# Designing a nanobody against a DUF982 protein

The surface our nanobody covers joins an exposed β-strand to a neighboring helical face, where charged side chains surround a hydrophobic patch. It belongs to a DUF982 domain-containing protein from Hyphomicrobiales.

Target sequence: MVQRLDIRSARYDRMGECVLMNGRQITLAVTRDALEALYDRAFEPEEAVLKAVEEVRRLTRLAEIVPADDGRVLITREWLLNHGRYLPAGAQGR

Starting nanobody: EVQLQASGGGLVQAGGSLRLSCAASGRISVIYEMAWFRQAPGKEREFVTAIAWIDGSTSYTDSVKGRFTISRDNAKNTVYLEMNSLKPEDTAVYYCATETFEFRDNPGELERTTYWGQGTQVTVSS

Folding the sequences together gives this model.
């Protein structure tokens, strides 16, 4: 568990419209619209990558309650809306 | 590409205090973490303390807990180490290190990279 999401790199995946954040054993995928919901603004692909990396500790903590599926933990806008209690303070009313 | 400049070392008597600083400069996209390591003569380099850049969370090796405090100034890309209640066993060369995410050959891809500064000597006399 401690090494599950030790993020080493990040890039934008245009096919999935998400930031892929690669750990040692697991990849964290955060969709662009999830980031836009969390921060109430639009992101271009490079902006999304930078933002996700800036927020990597918070995103990793959020992702700890999501089971990995096929080596990937996926955070979508829909997941966030269904799990609003886990949004950062201040994001819950958005 | 990234340069680390550490300062503040010196000679101090046991029970005394020192404050180290380490500033990062150069081409920096995102600082992930800054840390201090130390190396005593004849020993391997060991972790002392780190601070995560985004949320300020800290970690300390057990032998320095309660005596050392790491802090940061995000605007200056600088980390500080306040060392109190110094002991002779704290004598070492202290190294700062940073982990950053940097655009390498692909502008859409960030990679985690570690940079090391030159050390600064801390000597604690009895």
């Amino acid at each position: 568990m401690v090494q599950r999401l030790d993020i080493r790199s990040a890039r934008y995946d245009r096919m999935g419209e998400c930031v892929l954040m690669n750990g040692r054993q697991i990849t964290l995928a955060v969709t662009r619209d999830a980031l836009e919901a969390l921060y109430d603004r639009a992101f271009e692909p490079e902006e999304a990558v930078l933002k996700a990396v800036e927020e990597v500790r918070r995103l990793t903590r959020l992702a700890e309650i999501v089971p990995a599926d096929d080596g990937r933990v996926l955070i979508t806008r829909e997941w966030l809306l269904n799990h609003g209690r886990y949004l950062p303070a201040g994001a819950q009313g958005r | 590409e990234v340069q680390l400049q550490a300062s503040g070392g010196g000679l101090v008597q046991a029970g005394g205090s020192l404050r180290l600083s380490c500033a990062a400069s150069g081409r920096i996209s995102v600082i992930y973490e800054m840390a201090w390591f130390r190396q005593a003569p004849g020993k391997e380099r060991e972790f002392v303390t780190a601070i995560a850049w985004i949320d300020g969370s800290t970690s300390y090796t057990d032998s320095v807990k309660g005596r050392f405090t790491i802090s940061r100034d995000n605007a200056k890309n600088t980390v500080y180490l306040e060392m109190n209640s110094l002991k002779p066993e704290d004598t070492a060369v202290y190294y700062c290190a940073t982990e950053t995410f940097e655009f390498r050959d692909n502008p859409g891809e960030l990679e985690r990279t570690t940079y090391w500064g030159q050390g600064t000597q801390v000597t604690v006399s009895s």

However plausible they sound, all structures and outcomes here are computed predictions, not measurements. Numbering runs sequentially along each chain rather than by an antibody scheme. Each round mutates the incumbent, the best nanobody so far.

## Round 1: Glu33Leu and Arg112Lys

Problem: Glu33 in CDR1 has no steady target contact. Arg112 in CDR3 forms a salt bridge with target Asp6, hydrogen-bonds to the backbones of Ile7 and Arg8, and lies against Arg8 despite their like charges. Briefly, what do Glu33Leu and Arg112Lys do to binding?

Solution: They are predicted to impair it, and the incumbent stays. No reliable complex emerges, so contacts cannot tell us which mutation is responsible.

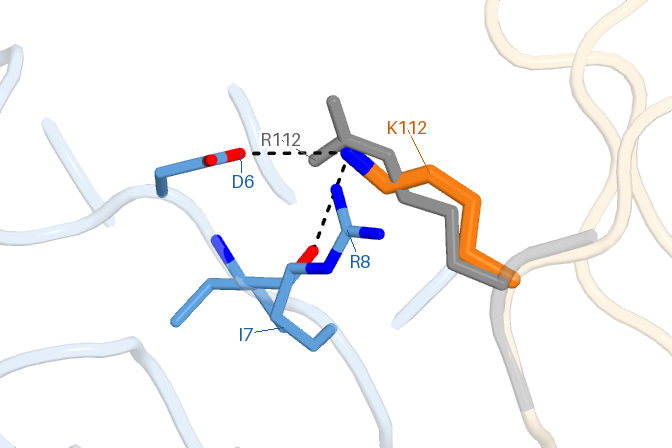
Arg112Lys near target Asp6, Ile7 and Arg8, with the old side chain gray, the new one orange and target residues blue. Only one of the repeated predictions is pictured each time, with dashes for its possible hydrogen bonds; some don't hold up in repeat predictions, and the text doesn't count them.

## Round 2: Asp55Trp

Problem: Asp55 in CDR2 rests against target Arg57. Would Asp55Trp disrupt binding?

Solution: Yes, modelled binding suffers, and we keep the incumbent. The variant's placement is uncertain, but a bulky, neutral ring may suit that arginine less than a small acid does.

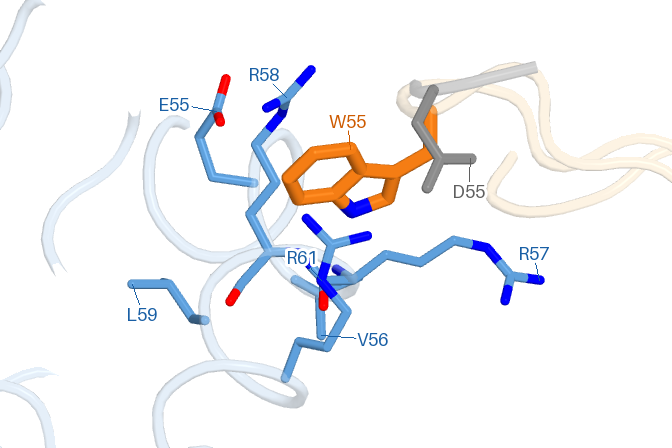
Asp55Trp, overlaid on the earlier pose, near target Val56, Arg57 and Arg61.

## Round 3: Gly108Glu

Problem: Gly108 in CDR3 only grazes target Ala10, Arg11, Tyr12 and Val49. Is Gly108Glu affinity-enhancing, affinity-reducing or neutral?

Solution: Affinity-enhancing, by prediction, and it becomes the incumbent. Glu108 makes a backbone hydrogen bond with target Tyr12, packs against Tyr12 and Pro45, and forms a salt bridge with Arg14. Binder Pro107 also settles against target Glu46. The new charge pair probably helps fasten the loop along the strand.

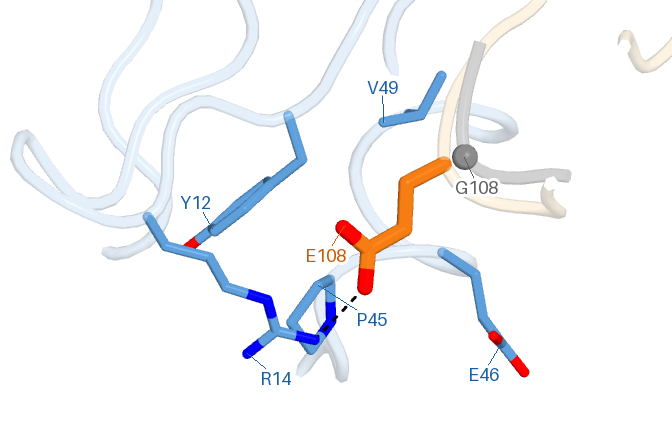
Gly108Glu among target Tyr12, Arg14, Pro45 and Glu46.

## Round 4: Val30Thr, Glu99Gln and Arg112Lys

Problem: Val30 in CDR1 contacts target Leu50, Val53 and Glu54. In CDR3, Glu99 has no steady partner, while Arg112 holds target Asp6, Ile7 and Arg8. True or false: with Val30Thr, Glu99Gln and Arg112Lys, the nanobody no longer binds as well as the incumbent?

Solution: True, it is predicted to bind far less well and is dropped. There is no trustworthy pose to inspect. Lys112 has now appeared in two setbacks, but never alone.

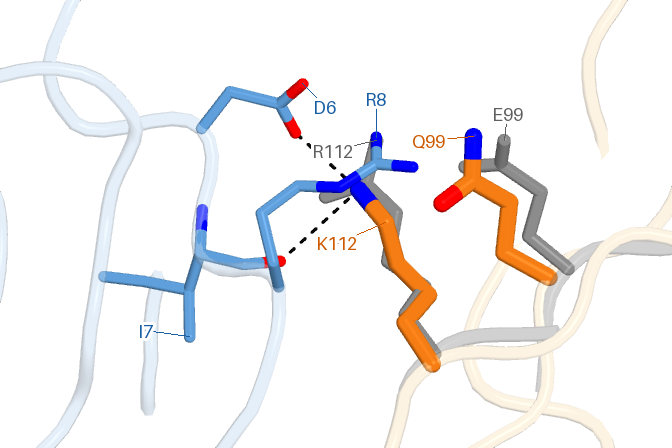
Arg112Lys and Glu99Gln with target Asp6, Ile7 and Arg8.

## Round 5: Glu99Gln

Problem: Binder Glu99 makes no lasting target contact. Is binding impaired by Glu99Gln alone?

Solution: No, predicted binding is preserved, and the incumbent stays. Gln99 finds no partner either. The previous loss therefore probably involves Val30Thr, Arg112Lys or both.

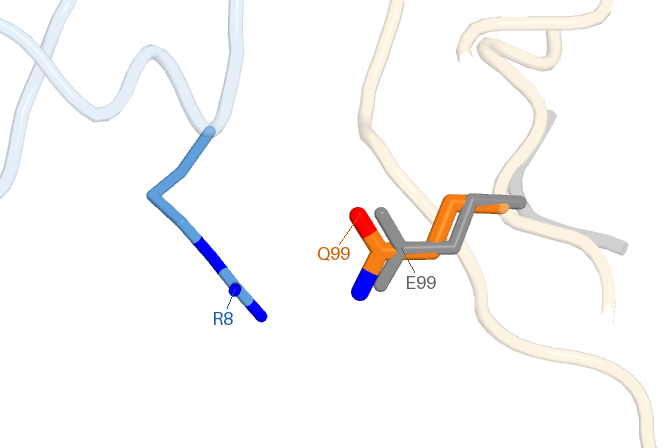
Glu99Gln near target Arg8.

## Round 6: Tyr32Lys

Problem: Tyr32 in CDR1 leans on target Val56. In brief, how does Tyr32Lys affect binding?

Solution: It impairs computed binding, so tyrosine stays. No dependable pose results, though a charged lysine is plausibly a poorer cover for valine than an aromatic ring.

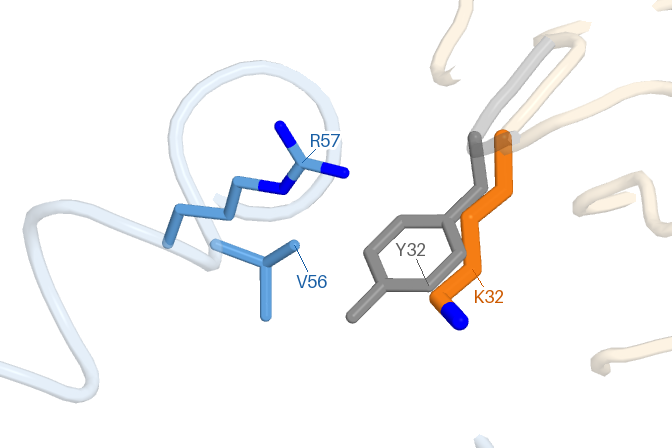
Tyr32Lys beside target Val56 and Arg57.

## Round 7: Leu110Ile and Arg112Trp

Problem: Leu110 in CDR3 pairs its backbone with target Ala10 and nestles against Val49, Leu50 and Val53. Binder Arg112 engages target Asp6, Ile7 and Arg8. Would Leu110Ile with Arg112Trp disrupt binding?

Solution: Yes, the predicted disruption is large, and the incumbent stands. The complex cannot be placed reliably. Isoleucine's branching or tryptophan's bulk might disturb the fit along the strand, but we cannot separate them.

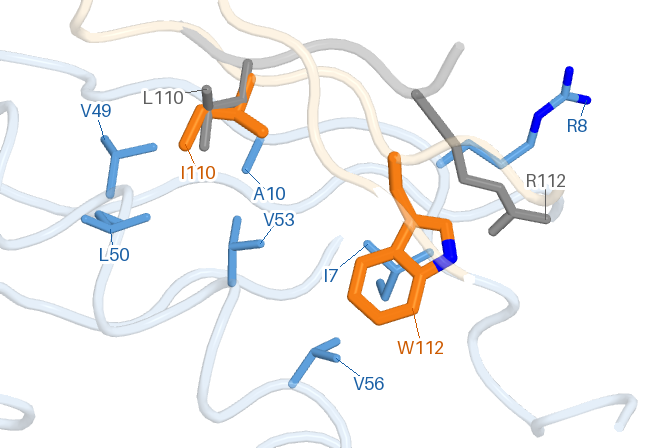
Leu110Ile and Arg112Trp with target Arg8, Ala10, Val49, Leu50 and Val53.

## Round 8: Ser29Ala and Phe101Trp

Problem: Ser29 in CDR1 has no steady contact, while Phe101 in CDR3 touches target Ile7 and Val53. Would you classify Ser29Ala with Phe101Trp as affinity-enhancing, affinity-reducing or neutral?

Solution: Affinity-enhancing in the model, and both carry forward. Ala29 remains unengaged, while Trp101 contacts target Ile7, Arg8, Ser9 and Val53. Binder Glu99 gains a salt bridge with target Arg8, although binder Val30 and Ile54 lose their packing against target Val53 and Glu54, respectively. The larger ring may span strand and helix better, but it is not tested alone.

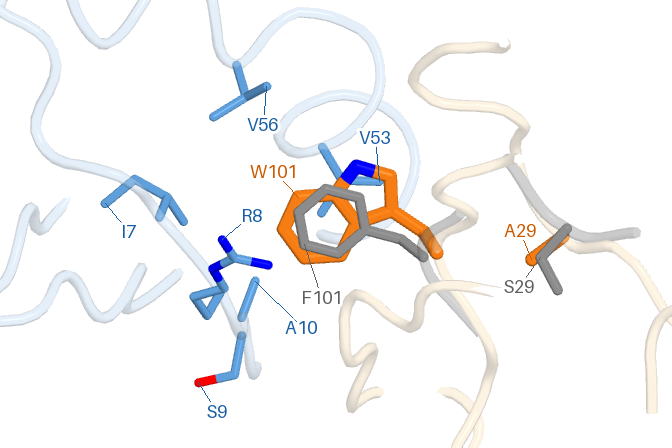
Phe101Trp and Ser29Ala with target Ile7, Arg8, Ser9 and Val53.

## Round 9: Arg112Asn

Problem: Binder Arg112 still bridges to target Asp6 and bonds to the Ile7 and Arg8 backbones. True or false: with Arg112Asn, binding falls short of the incumbent's?

Solution: True, it is expected to bind less well, so arginine stays. Asn112 keeps the backbone bond and packing with target Arg8 and adds a hydrogen bond to it, but loses Asp6 and Ile7. Binder Tyr32 also loses contact with target Arg57. Perhaps this short, polar side chain offers too little nonpolar surface to offset those losses.

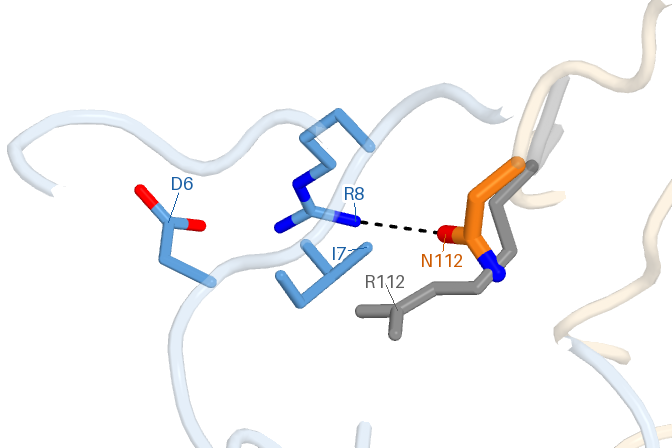
Arg112Asn beside target Asp6, Ile7 and Arg8.

## Round 10: Tyr32Arg, Phe103Thr and Leu110Thr

Problem: Binder Tyr32 lies against target Val56 and Arg57. In CDR3, Phe103 brushes target Leu50, and Leu110 covers target Val49, Leu50 and Val53. Is binding impaired by Tyr32Arg, Phe103Thr and Leu110Thr?

Solution: Yes, severely in the prediction, and none is kept. Arg32 hardly reaches target Val56, and Thr103 has no steady contact. Thr110 retains its backbone bond to target Ala10 but packs only against Val49. Binder Glu99 also loses its bridge to target Arg8. Together, the mutations probably strip too much cover from the hydrophobic patch.

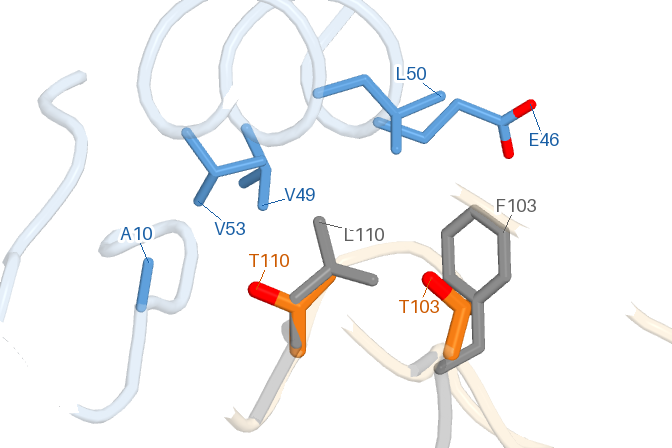
Leu110Thr and Phe103Thr with target Ala10, Val49, Leu50 and Val53.

## Round 11: Arg112Leu

Problem: Binder Arg112 pairs with target Asp6, bonds to the Ile7 and Arg8 backbones, and sits near Arg8's positive charge. Briefly, what does Arg112Leu do to binding?

Solution: It improves predicted binding and joins the incumbent. Leu112 keeps the backbone bond and packing with target Arg8 while giving up Asp6 and Ile7. Binder Ser57 gains a hydrogen bond to target Arg57. The Asp6 salt bridge is evidently dispensable. Relief of repulsion cannot be the whole explanation, since asparagine also removes the charge; leucine probably fits better against the hydrocarbon stem of target Arg8.

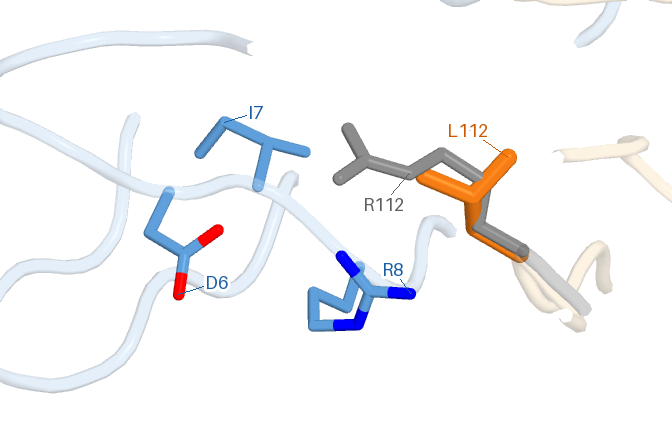
Arg112Leu beside target Asp6, Ile7 and Arg8.

## Round 12: Ile54Leu, Asp55Thr and Leu110Asp

Problem: In CDR2, Ile54 again touches target Glu54, and Asp55 forms a salt bridge with target Arg57. Binder Leu110 covers the hydrophobic patch. Would Ile54Leu, Asp55Thr and Leu110Asp disrupt binding?

Solution: Yes, computed binding is far worse, and all are discarded. With no credible pose, we can only infer the costs: a charge pressed against a nonpolar surface, and an acid taken from its arginine partner.

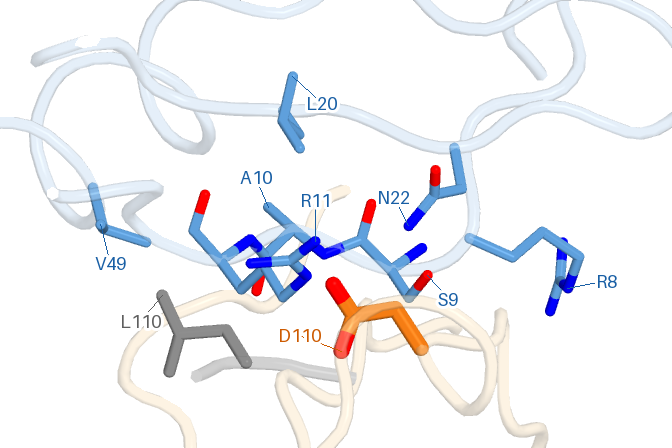
Leu110Asp, overlaid on the earlier pose, near target Ser9, Ala10, Arg11 and Val49.

## Round 13: Val30Ile and Pro107Thr

Problem: Val30 in CDR1 contacts target Glu54, and Pro107 in CDR3 rests on target Glu46. Is Val30Ile with Pro107Thr affinity-enhancing, affinity-reducing or neutral?

Solution: Affinity-reducing, as modelled, so the incumbent remains. Ile30 packs against target Leu50 instead. Thr107 keeps the contact with target Glu46 and adds a hydrogen bond, yet binder Glu108 loses its packing against target Tyr12. Proline's rigidity may help shape this loop, though either mutation could be responsible.

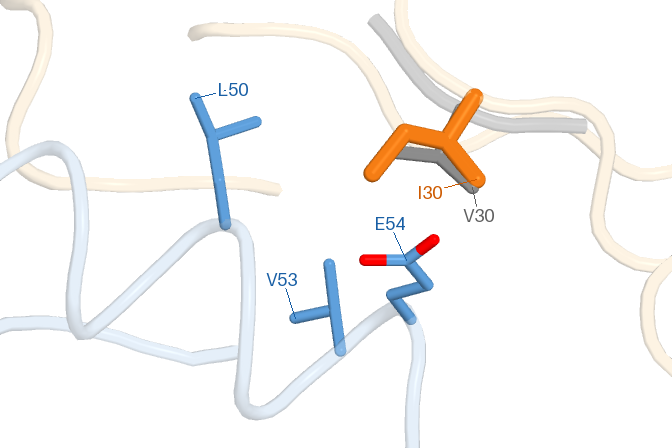
Val30Ile near target Leu50, Val53 and Glu54.

## Round 14: Glu111Ser

Problem: Glu111 in CDR3 only skims target Arg8 and Ser9. True or false: with Glu111Ser, the nanobody no longer matches the incumbent?

Solution: False, it is predicted to bind about as well, and the incumbent stays. Ser111 skims the same residues, suggesting that this side chain contributes little.

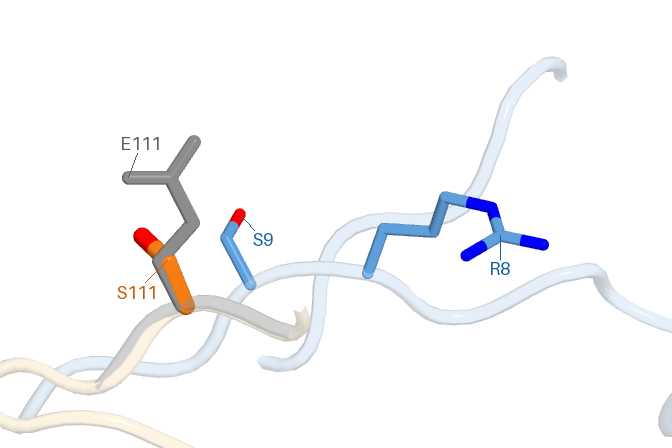
Glu111Ser near target Arg8 and Ser9.

## Round 15: Ile54Ser, Ser57Asp and Thr114Gly

Problem: In CDR2, Ile54 touches target Glu54, and Ser57 hydrogen-bonds to target Arg57. Thr114 in CDR3 grazes target Arg8. Is binding impaired by Ile54Ser, Ser57Asp and Thr114Gly?

Solution: Not at all; predicted binding is enhanced, and all three are kept. Asp57 forms a salt bridge with target Arg57, Ser54 only brushes target Glu54 and Arg57, and Gly114 has no steady contact. The added charge pair is a plausible reason, although no variant isolates it.

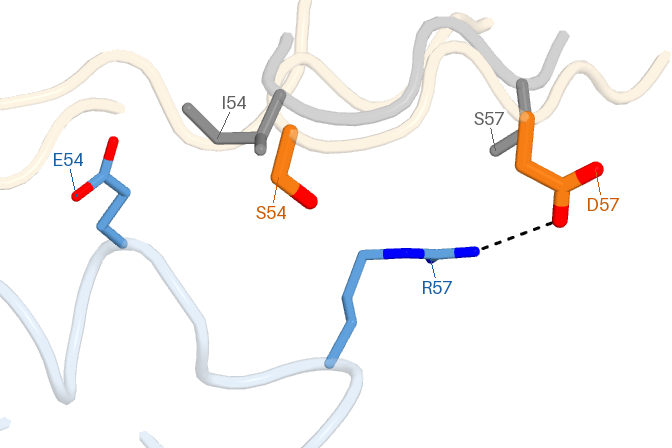
Ile54Ser and Ser57Asp with target Glu54 and Arg57.

## Round 16: Ala52Ile, Arg104Val and Glu111Val

Problem: Ala52 in CDR2 meets target Arg57. In CDR3, Arg104 has no steady partner, and Glu111 skims target Arg8 and Ser9. In short, how do Ala52Ile, Arg104Val and Glu111Val affect binding?

Solution: They have essentially no predicted effect and are not adopted. Each new residue repeats its predecessor's contact pattern. Binder Tyr32 gains contact with target Leu5, and binder Phe47 with target Val2, so extra contacts need not bring a benefit.

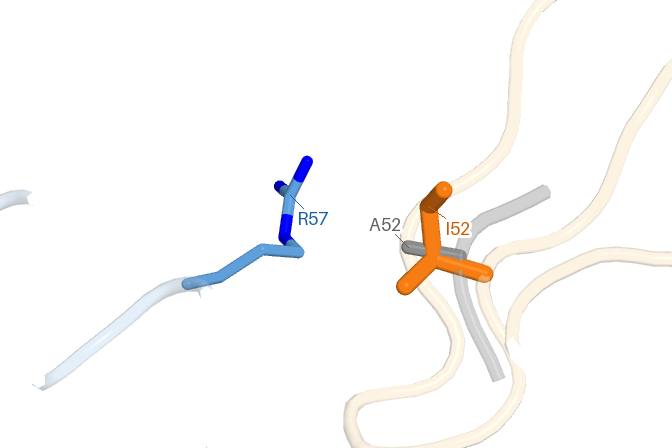
Ala52Ile beside target Arg57.

## Round 17: Asp105Arg, Glu111Val and Thr113Lys

Problem: In CDR3, Asp105 and Thr113 lack steady contacts, while Glu111 lightly touches target Arg8 and Ser9. Would Asp105Arg, Glu111Val and Thr113Lys disrupt binding?

Solution: No, modelled binding looks undisturbed, and the incumbent stays. Arg105 and Lys113 remain unengaged, and Val111 keeps the same faint contacts. The charge changes are probably tolerated because these side chains contribute little to the interface.

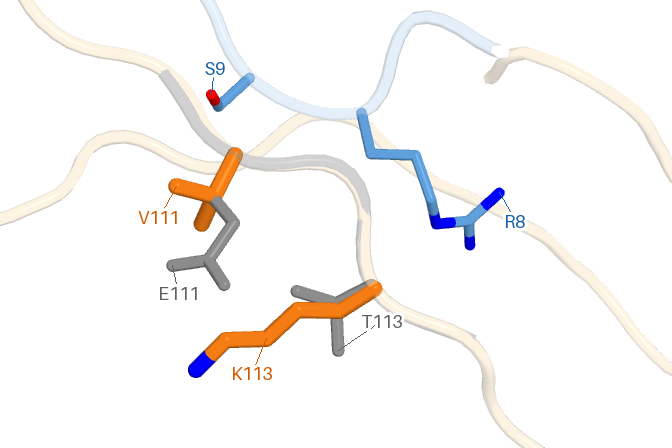
Glu111Val and Thr113Lys near target Arg8 and Ser9.

## What this target wants

The best design is the one from round 15, carrying Ser29Ala, Ile54Ser, Ser57Asp, Phe101Trp, Gly108Glu, Arg112Leu and Thr114Gly. It is predicted to bind far better than the starting nanobody, with a confidently modelled interface.

Final nanobody: EVQLQASGGGLVQAGGSLRLSCAASGRIAVIYEMAWFRQAPGKEREFVTAIAWSDGDTSYTDSVKGRFTISRDNAKNTVYLEMNSLKPEDTAVYYCATETWEFRDNPEELELTGYWGQGTQVTVSS

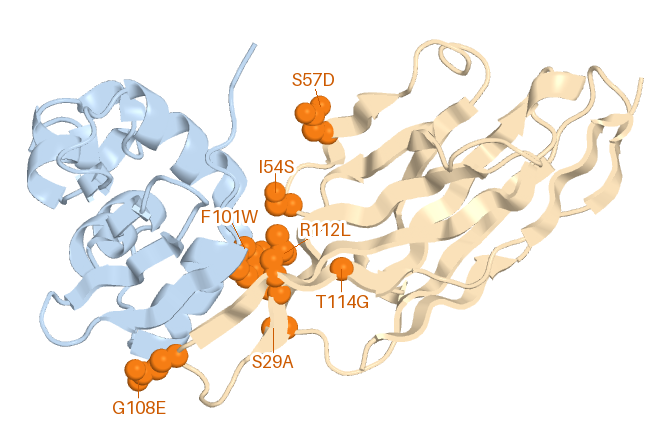
The final complex, with the target pale blue, the binder pale orange and side chains that differ from the start as orange spheres.

The predictions favor a CDR3 that follows the target's strand, with the backbones of binder positions 108, 110 and 112 bonded to target Tyr12, Ala10 and Arg8. They favor glutamate at 108 to reach target Arg14, leucine at 110 to cover target Val49, Leu50 and Val53, and leucine at 112 against target Arg8. Tryptophan at 101 spans strand and helix, and proline at 107 meets target Glu46. The evidence for positions 101, 107 and 110 comes only from combined mutations.

Around that core, the favored binder keeps aromatic Tyr32 against target Val56 and offers the acids Asp55 and Asp57 to target Arg57. Binder positions 104, 105, 111 and 113 appear tolerant. The predictions discourage lysine at 32, tryptophan at 55 and asparagine at 112, and, less directly, polar or charged replacements for Leu110 over the hydrophobic patch.